Substitutions in a nanobody against UPF0122 protein GX834_04245

The target was UPF0122 protein GX834_04245 from a Clostridiaceae bacterium.

Target sequence: MNEMIDPESKHLHICTLLDFYGSLLNDKQREMMTLFYYEDLSLFEISQIKNVSRQAVNSGVHRAVLKLEEFDRELNLVEIFSRNEVLKARLEGAIARSSWPEVEQVLSDWQEVEEPGKGIER

Starting nanobody, numbered sequentially along the chain: QVQLVESGGGLVQAEGSLRLSCLVSGDVFNILSMGWYRQAPGKQREFVARITIFGYRFYADSVRGRFTISKDNSKKTLYLQMGSLQPEDTAVYYCRLFTLGSYWGQGTQVTVSS

The predicted pose of the binder on its target:
Amino acid sequence: MNEMIDPESKHLHICTLLDFYGSLLNDKQREMMTLFYYEDLSLFEISQIKNVSRQAVNSGVHRAVLKLEEFDRELNLVEIFSRNEVLKARLEGAIARSSWPEVEQVLSDWQEVEEPGKGIER
Amino acid sequence: QVQLVESGGGLVQAEGSLRLSCLVSGDVFNILSMGWYRQAPGKQREFVARITIFGYRFYADSVRGRFTISKDNSKKTLYLQMGSLQPEDTAVYYCRLFTLGSYWGQGTQVTVSS
């Protein structure tokens, strides 16, 4: 899998996971991830703040990323939210145009997205 | 094609207040979180505040209790209410959008006189 041609894209993905699942991390992990991903501090700066080695910071960040990825594999909230935001925007547009057929289409598509074990490809 | 337009900066006396705005324009369908950063002359750009899609707010220790981040999704606008301003808050303030990419505004100058 060649998912990280763009290092900034990987960084933004992890920020997204932290937005969704950060409350499931323990306090130590969440603080370290906030410093690294939200506050954009370097590993060195964090090591000085936490009084630990840079290697310990790097390992802690890495382990927290793996836990966030595991949460998303189990909960899928990033994908669910993204699909619902698209459907919401379509609904708002259909309402603004007073288009009942478009409203009905959005609601039909929304129902298909929410069926367990089914993709939006139904 | 995403554009961020900051406004609301200016000159204010110490202990005063300002409200910064950041209007998001362009064709974006998924805005996950937004934040404010600032850069004082001769210093590195530093984090000020972040608001997540669930409305959780994070603040740098230096502004906690004085600044409030908020957003209006219907207007696609991010706000920073700054109170009890001090000369140390003097900086160019930037909004930042986290979505399919990382986007920065051009900045708005805030100057706090004593």

All structures and changes in binding were computed, and none was confirmed by measurement.

The first variant combined S33A, R50D and T52R. All three original binder residues met the target's Asp19: Ser33 in CDR1 by a hydrogen bond, Arg50 in CDR2 by a salt bridge, and Thr52 by packing. Once these substitutions were in, predicted affinity was far lower, and no reliable pose emerged. Losing the polar bonds while placing a negative charge beside Asp19 probably contributed. The starting design remained the baseline.

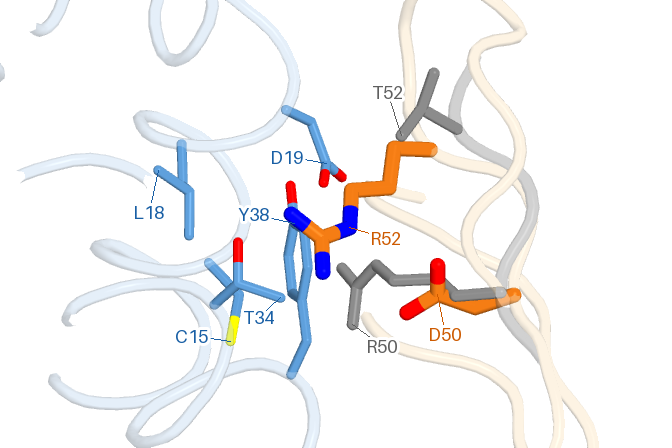
T52R and R50D are overlaid on the earlier pose near target Asp19 and Tyr38, with old side chains gray, new ones orange and target residues blue. Throughout, dashed lines are the polar contacts of just the one model drawn; the discussion ignores those that don't recur across predictions.

S102G removed a CDR3 side chain that grazed target Glu8 and Leu12. It was expected to weaken binding and was dropped. The pose became uncertain, which such faint contacts did not explain, although glycine may have loosened the loop.

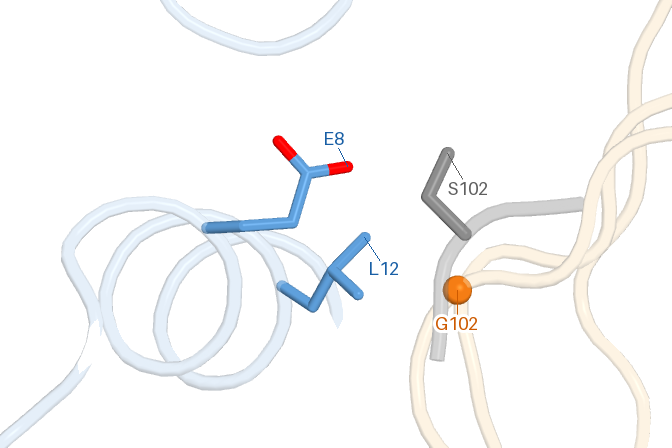
S102G is shown beside target Glu8 and Leu12.

F29M and G101Y altered CDR1's Phe29, which rested on target Val86, and CDR3's Gly101, which brushed target Leu12. The pair pushed predicted binding sharply downward and was discarded. With no dependable pose, the loss of one ring could not be distinguished from possible crowding by another.

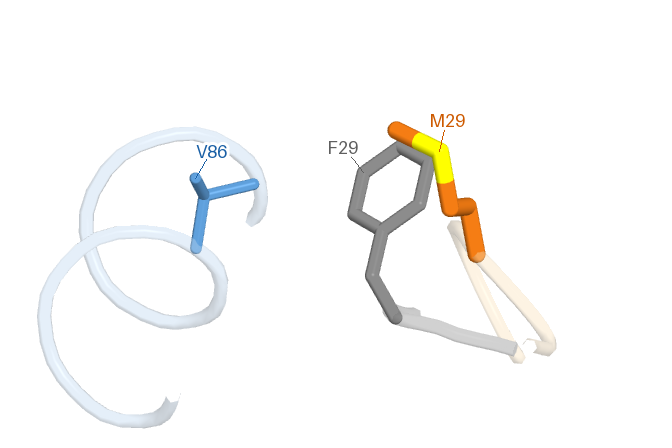
F29M is overlaid on the earlier pose beside target Val86.

Next came F58Y, F98W and L100N. Phe58 in CDR2 lay against target Tyr38, while Phe98 and Leu100 in CDR3 skimmed target Leu12. With all three present, the modeled hold tightened, and this variant became the baseline. Tyr58 reached target Arg30 and Thr34 as well as Tyr38, Trp98 settled against Leu12, and Asn100 stayed peripheral. The extended aromatic side chains plausibly covered more surface, but no single substitution could be credited.

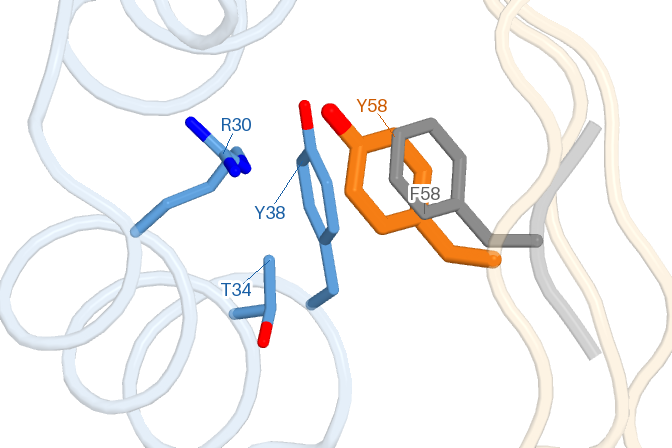
F58Y is shown with target Arg30, Thr34 and Tyr38.

S33R, R50I and T52Y replaced the binder's serine, arginine and threonine around target Asp19. When they were modeled, the complex was greatly destabilized, so the baseline stood. The nanobody could not be placed with confidence, perhaps because Arg50's salt bridge was gone and two bulky residues occupied space suited to small ones.

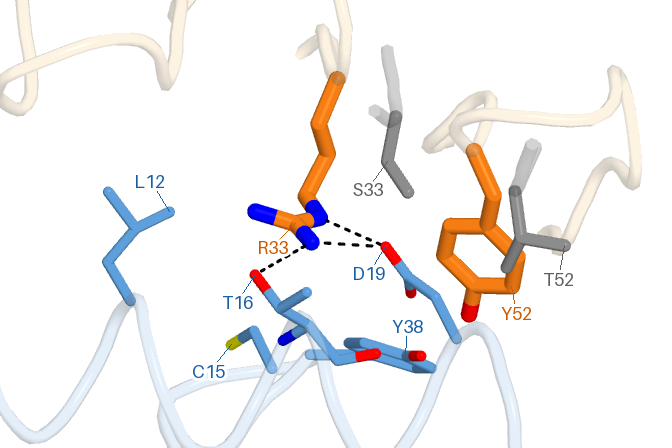
S33R and T52Y appear near target Thr16, Asp19 and Tyr38.

Y58W and R96W changed Tyr58, which spanned target Arg30, Thr34 and Tyr38, and CDR3's Arg96, by now only lightly touching target Asp40. With both tryptophans in the sequence, computed affinity was much lower, and neither was kept. No trustworthy pose remained; excess bulk or the loss of a charge near Asp40 could have been responsible.

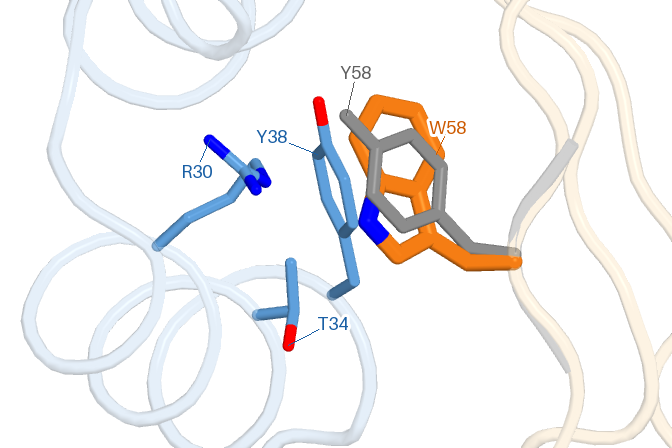
Y58W is overlaid on the earlier pose with target Arg30, Thr34 and Tyr38.

T99S trimmed a CDR3 threonine that scarcely reached target Leu12. The prediction left binding about unchanged, and the baseline was retained. Ser99 made no lasting contact. Binder Asn30 gained a hydrogen bond to target Ser82 while binder Trp98 lost its packing against Leu12, changes that may have offset each other.

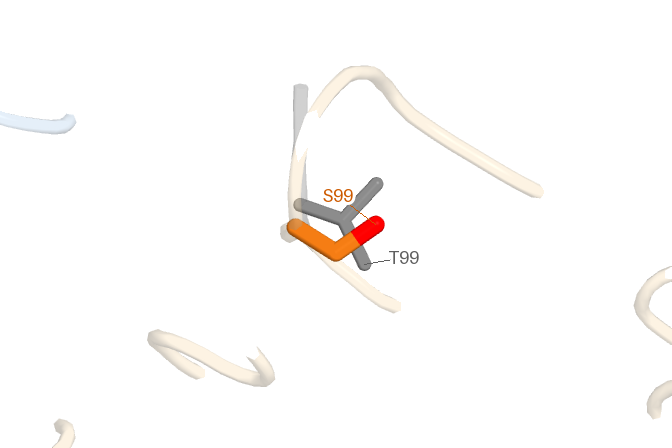
T99S is shown with no target residue close enough to draw.

Y58L alone replaced the binder's ring lying across target Arg30, Thr34 and Tyr38. It drove predicted binding steeply downward and was rejected. No convincing pose was found, suggesting that a hydrophobic side chain was not enough to stand in for the flat aromatic ring.

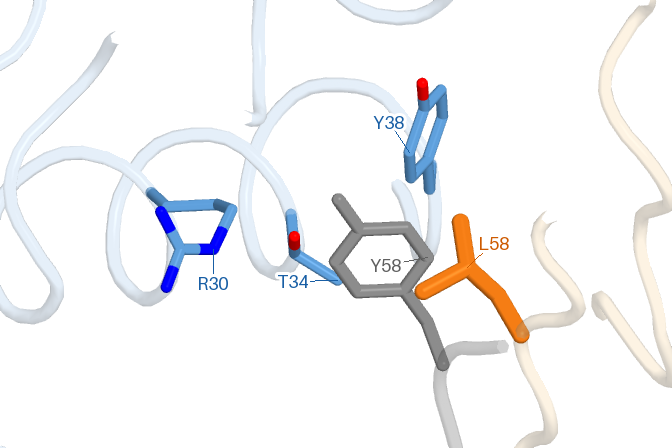
Y58L is shown facing target Arg30, Thr34 and Tyr38.

F54V shortened a CDR2 residue that leaned on target Phe20. With valine present, the binder's predicted grip tightened, and F54V joined the baseline. Val54 only grazed target Asp19 and Phe20, and binder Trp98 lost its packing against target Leu12. The contacts therefore did not explain the gain, though a smaller residue may have let the loop sit more comfortably.

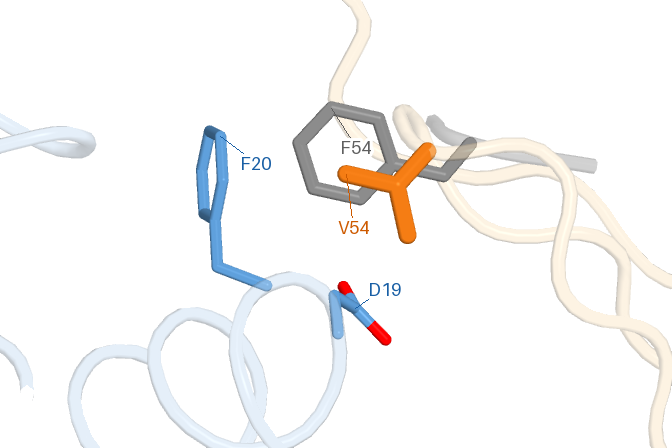
F54V is shown beside target Asp19 and Phe20.

I31M and I53K changed CDR1's Ile31, which brushed target Phe81, and CDR2's Ile53, which nestled against target Phe20 and Phe81. The modeled complex was strongly destabilized, and the pair was set aside. Met31 remained marginal, Lys53 kept only Phe81, and binder Asn30 lost its packing against target Glu85. A charged lysine probably suited this hydrophobic patch poorly, although it was not tested alone.

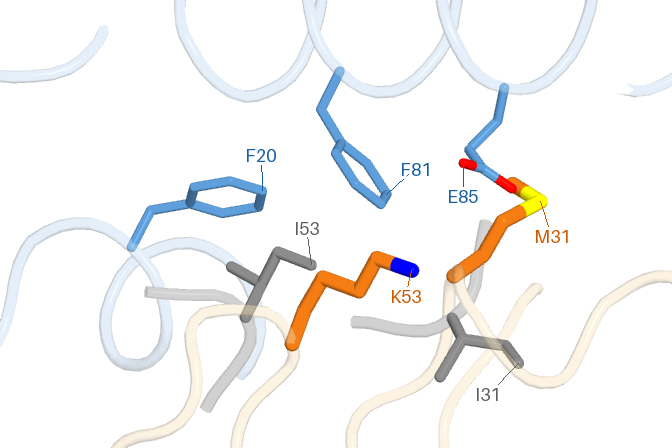
I53K and I31M appear with target Phe20, Phe81 and Glu85.

Another variant combined Y58L, R96H and G101S. Tyr58 covered the target patch around Tyr38, whereas Arg96 and Gly101 only skirted target Asp40 and Leu12, respectively. Once these were replaced, predicted affinity was far lower, and the baseline stayed. The pose was unresolved, as with Y58L alone, which could have accounted for the decline.

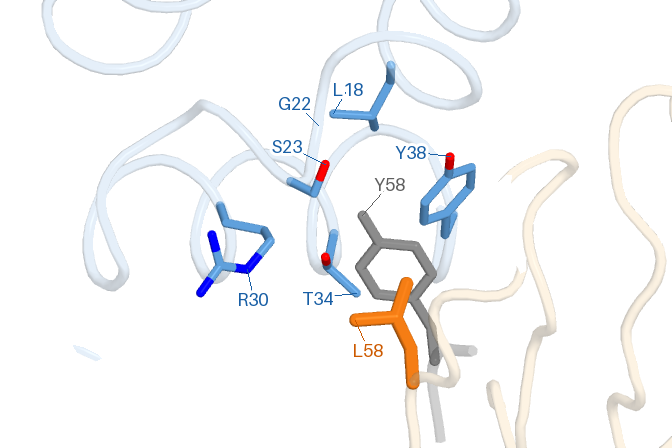
Y58L is shown among target residues including Ser23, Arg30, Thr34 and Tyr38.

Y58V put a small branched residue where the binder's tyrosine met target Arg30, Thr34 and Tyr38. It was predicted to weaken binding, so tyrosine was kept. Val58 retained only Tyr38, and binder Tyr56 lost its packing against target Ser23. This again suggested a need for the ring's reach, though the contacts did not explain why valine cost less than leucine.

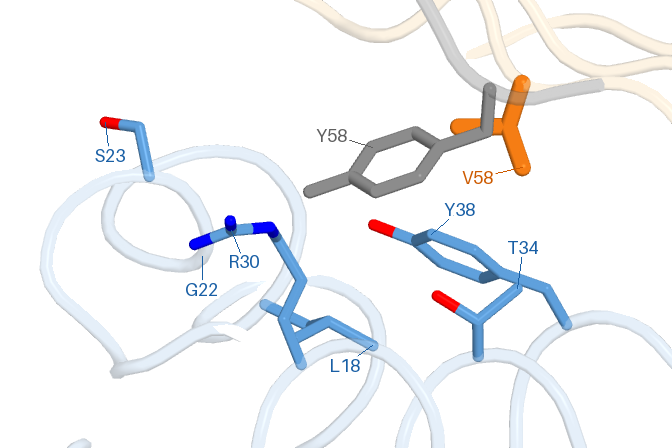
Y58V is shown near target Ser23, Arg30, Thr34 and Tyr38.

T52V, Y58L and G101D came together. Thr52 had hydrogen-bonded to the backbone of target Asp19, Tyr58 had covered the target's Tyr38 patch, and Gly101 had skimmed target Leu12. The set pushed computed binding far downward and was abandoned. No reliable pose survived, and the loss of threonine's hydroxyl may have compounded the effect of Y58L.

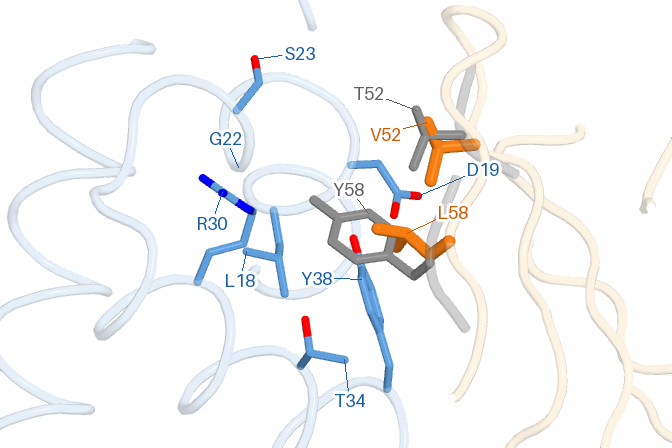
Y58L and T52V appear with target Asp19, Arg30, Thr34 and Tyr38.

F29G and T52S replaced Phe29, which had no persistent target contact in this baseline, and Thr52, which bonded to the backbone of target Asp19. With both present, the predicted hold loosened greatly, and neither was adopted. Ser52 preserved threonine's contacts and Gly29 made no steady ones. Binder Trp98 regained target Leu12, but binder Leu32 lost target Phe20. Glycine may have unsettled CDR1, although the pair left the cause open.

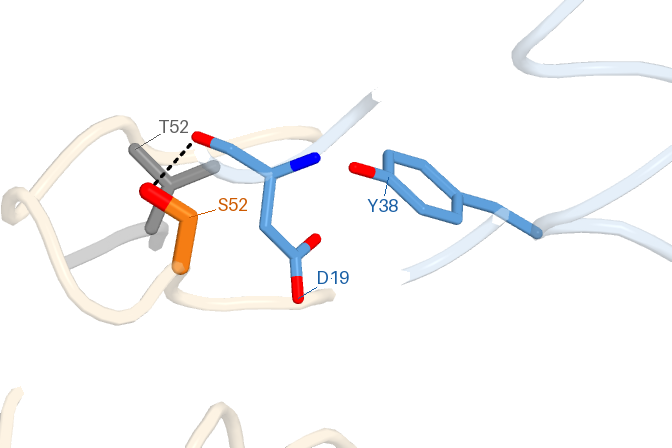
T52S is shown beside target Asp19 and Tyr38.

T52P, V54L and N100Y altered that same threonine, along with Val54, at the edge of target Asp19 and Phe20, and Asn100, at the edge of target Leu12. In the model the complex was severely destabilized, so the baseline was kept. Leu54 pressed against Phe20 and Tyr100 remained peripheral. Pro52 still met Asp19 but lacked the backbone hydrogen bond, a plausible part of the cost.

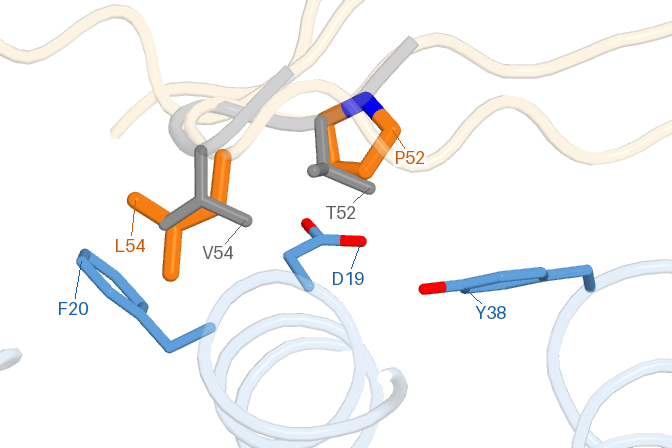
T52P and V54L appear with target Asp19, Phe20 and Tyr38.

I53V and G101A changed Ile53, seated against target Phe20 and Phe81, and Gly101, just reaching target Leu12. Once both were in, predicted affinity was higher, and the variant became the baseline. Val53 kept both aromatic partners, and Ala101 still only brushed Leu12. The contacts gave no clear reason; a neater fit in CDR2 or a stiffer CDR3 was possible.

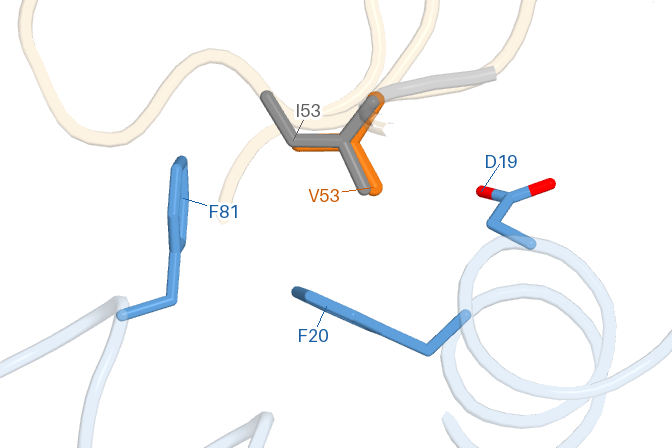
I53V is shown with target Asp19, Phe20 and Phe81.

R50I and V54I replaced Arg50, which formed a salt bridge with target Asp19 and lay against target Tyr38, and Val54, which grazed target Asp19 and Phe20. The pair was expected to weaken binding greatly and was not carried forward. Ile50 kept only Tyr38, Ile54 pressed on Asp19 and Phe20, and the pose shifted. CDR1 contacts rearranged, and binder Arg96 gained a salt bridge to target Asp40. The new contacts apparently could not make up for the lost charge pairing at Asp19.

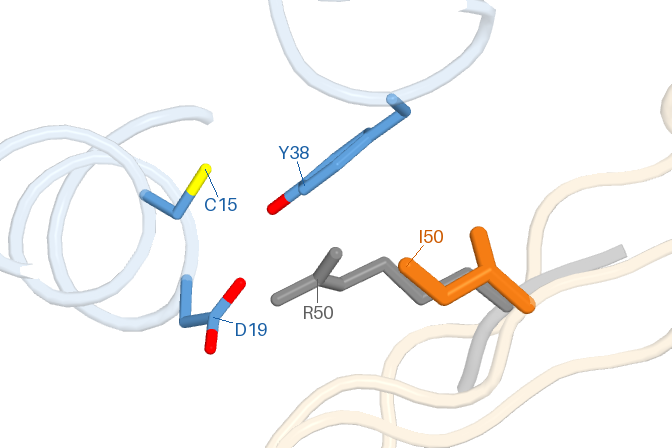
R50I is shown near target Cys15, Asp19 and Tyr38.

The best design thus carried I53V, F54V, F58Y, F98W, L100N and G101A. It was predicted to bind far better than the start, with moderate confidence in its modeled interface.

Final sequence: QVQLVESGGGLVQAEGSLRLSCLVSGDVFNILSMGWYRQAPGKQREFVARITVVGYRYYADSVRGRFTISKDNSKKTLYLQMGSLQPEDTAVYYCRLWTNASYWGQGTQVTVSS

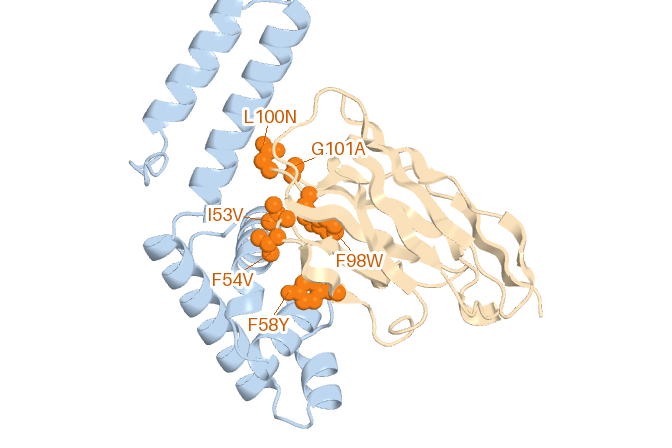
The final complex is shown with the target pale blue, the binder pale orange and side chains that differ from the start as orange spheres.

The predictions favored a binder that surrounded target Asp19 with a positive Arg50 and the small hydroxyl-bearing Ser33 and Thr52, although these positions were only ever changed alongside others. At binder position 58 they favored tyrosine, spanning target Arg30, Thr34 and Tyr38. Nearby, framework Tyr37 hydrogen-bonded to the backbone of target Tyr38, framework Phe47 met target Tyr38 and Glu39, and binder Tyr56 rested on target Ser23. The target's Phe20 and Phe81 were suited by the binder's aliphatic Leu32 and Val53, with valine preferred over phenylalanine at position 54, while binder Phe29 and Asn30 covered target Glu85.

The predictions disfavored leucine or valine at binder position 58 and glycine at 102. They also went against combinations that removed Arg50, replaced Thr52 or Phe29, or put lysine at 53. Added contact was not enough by itself: the favored designs kept the polar cluster around target Asp19 intact and adjusted the fit around it.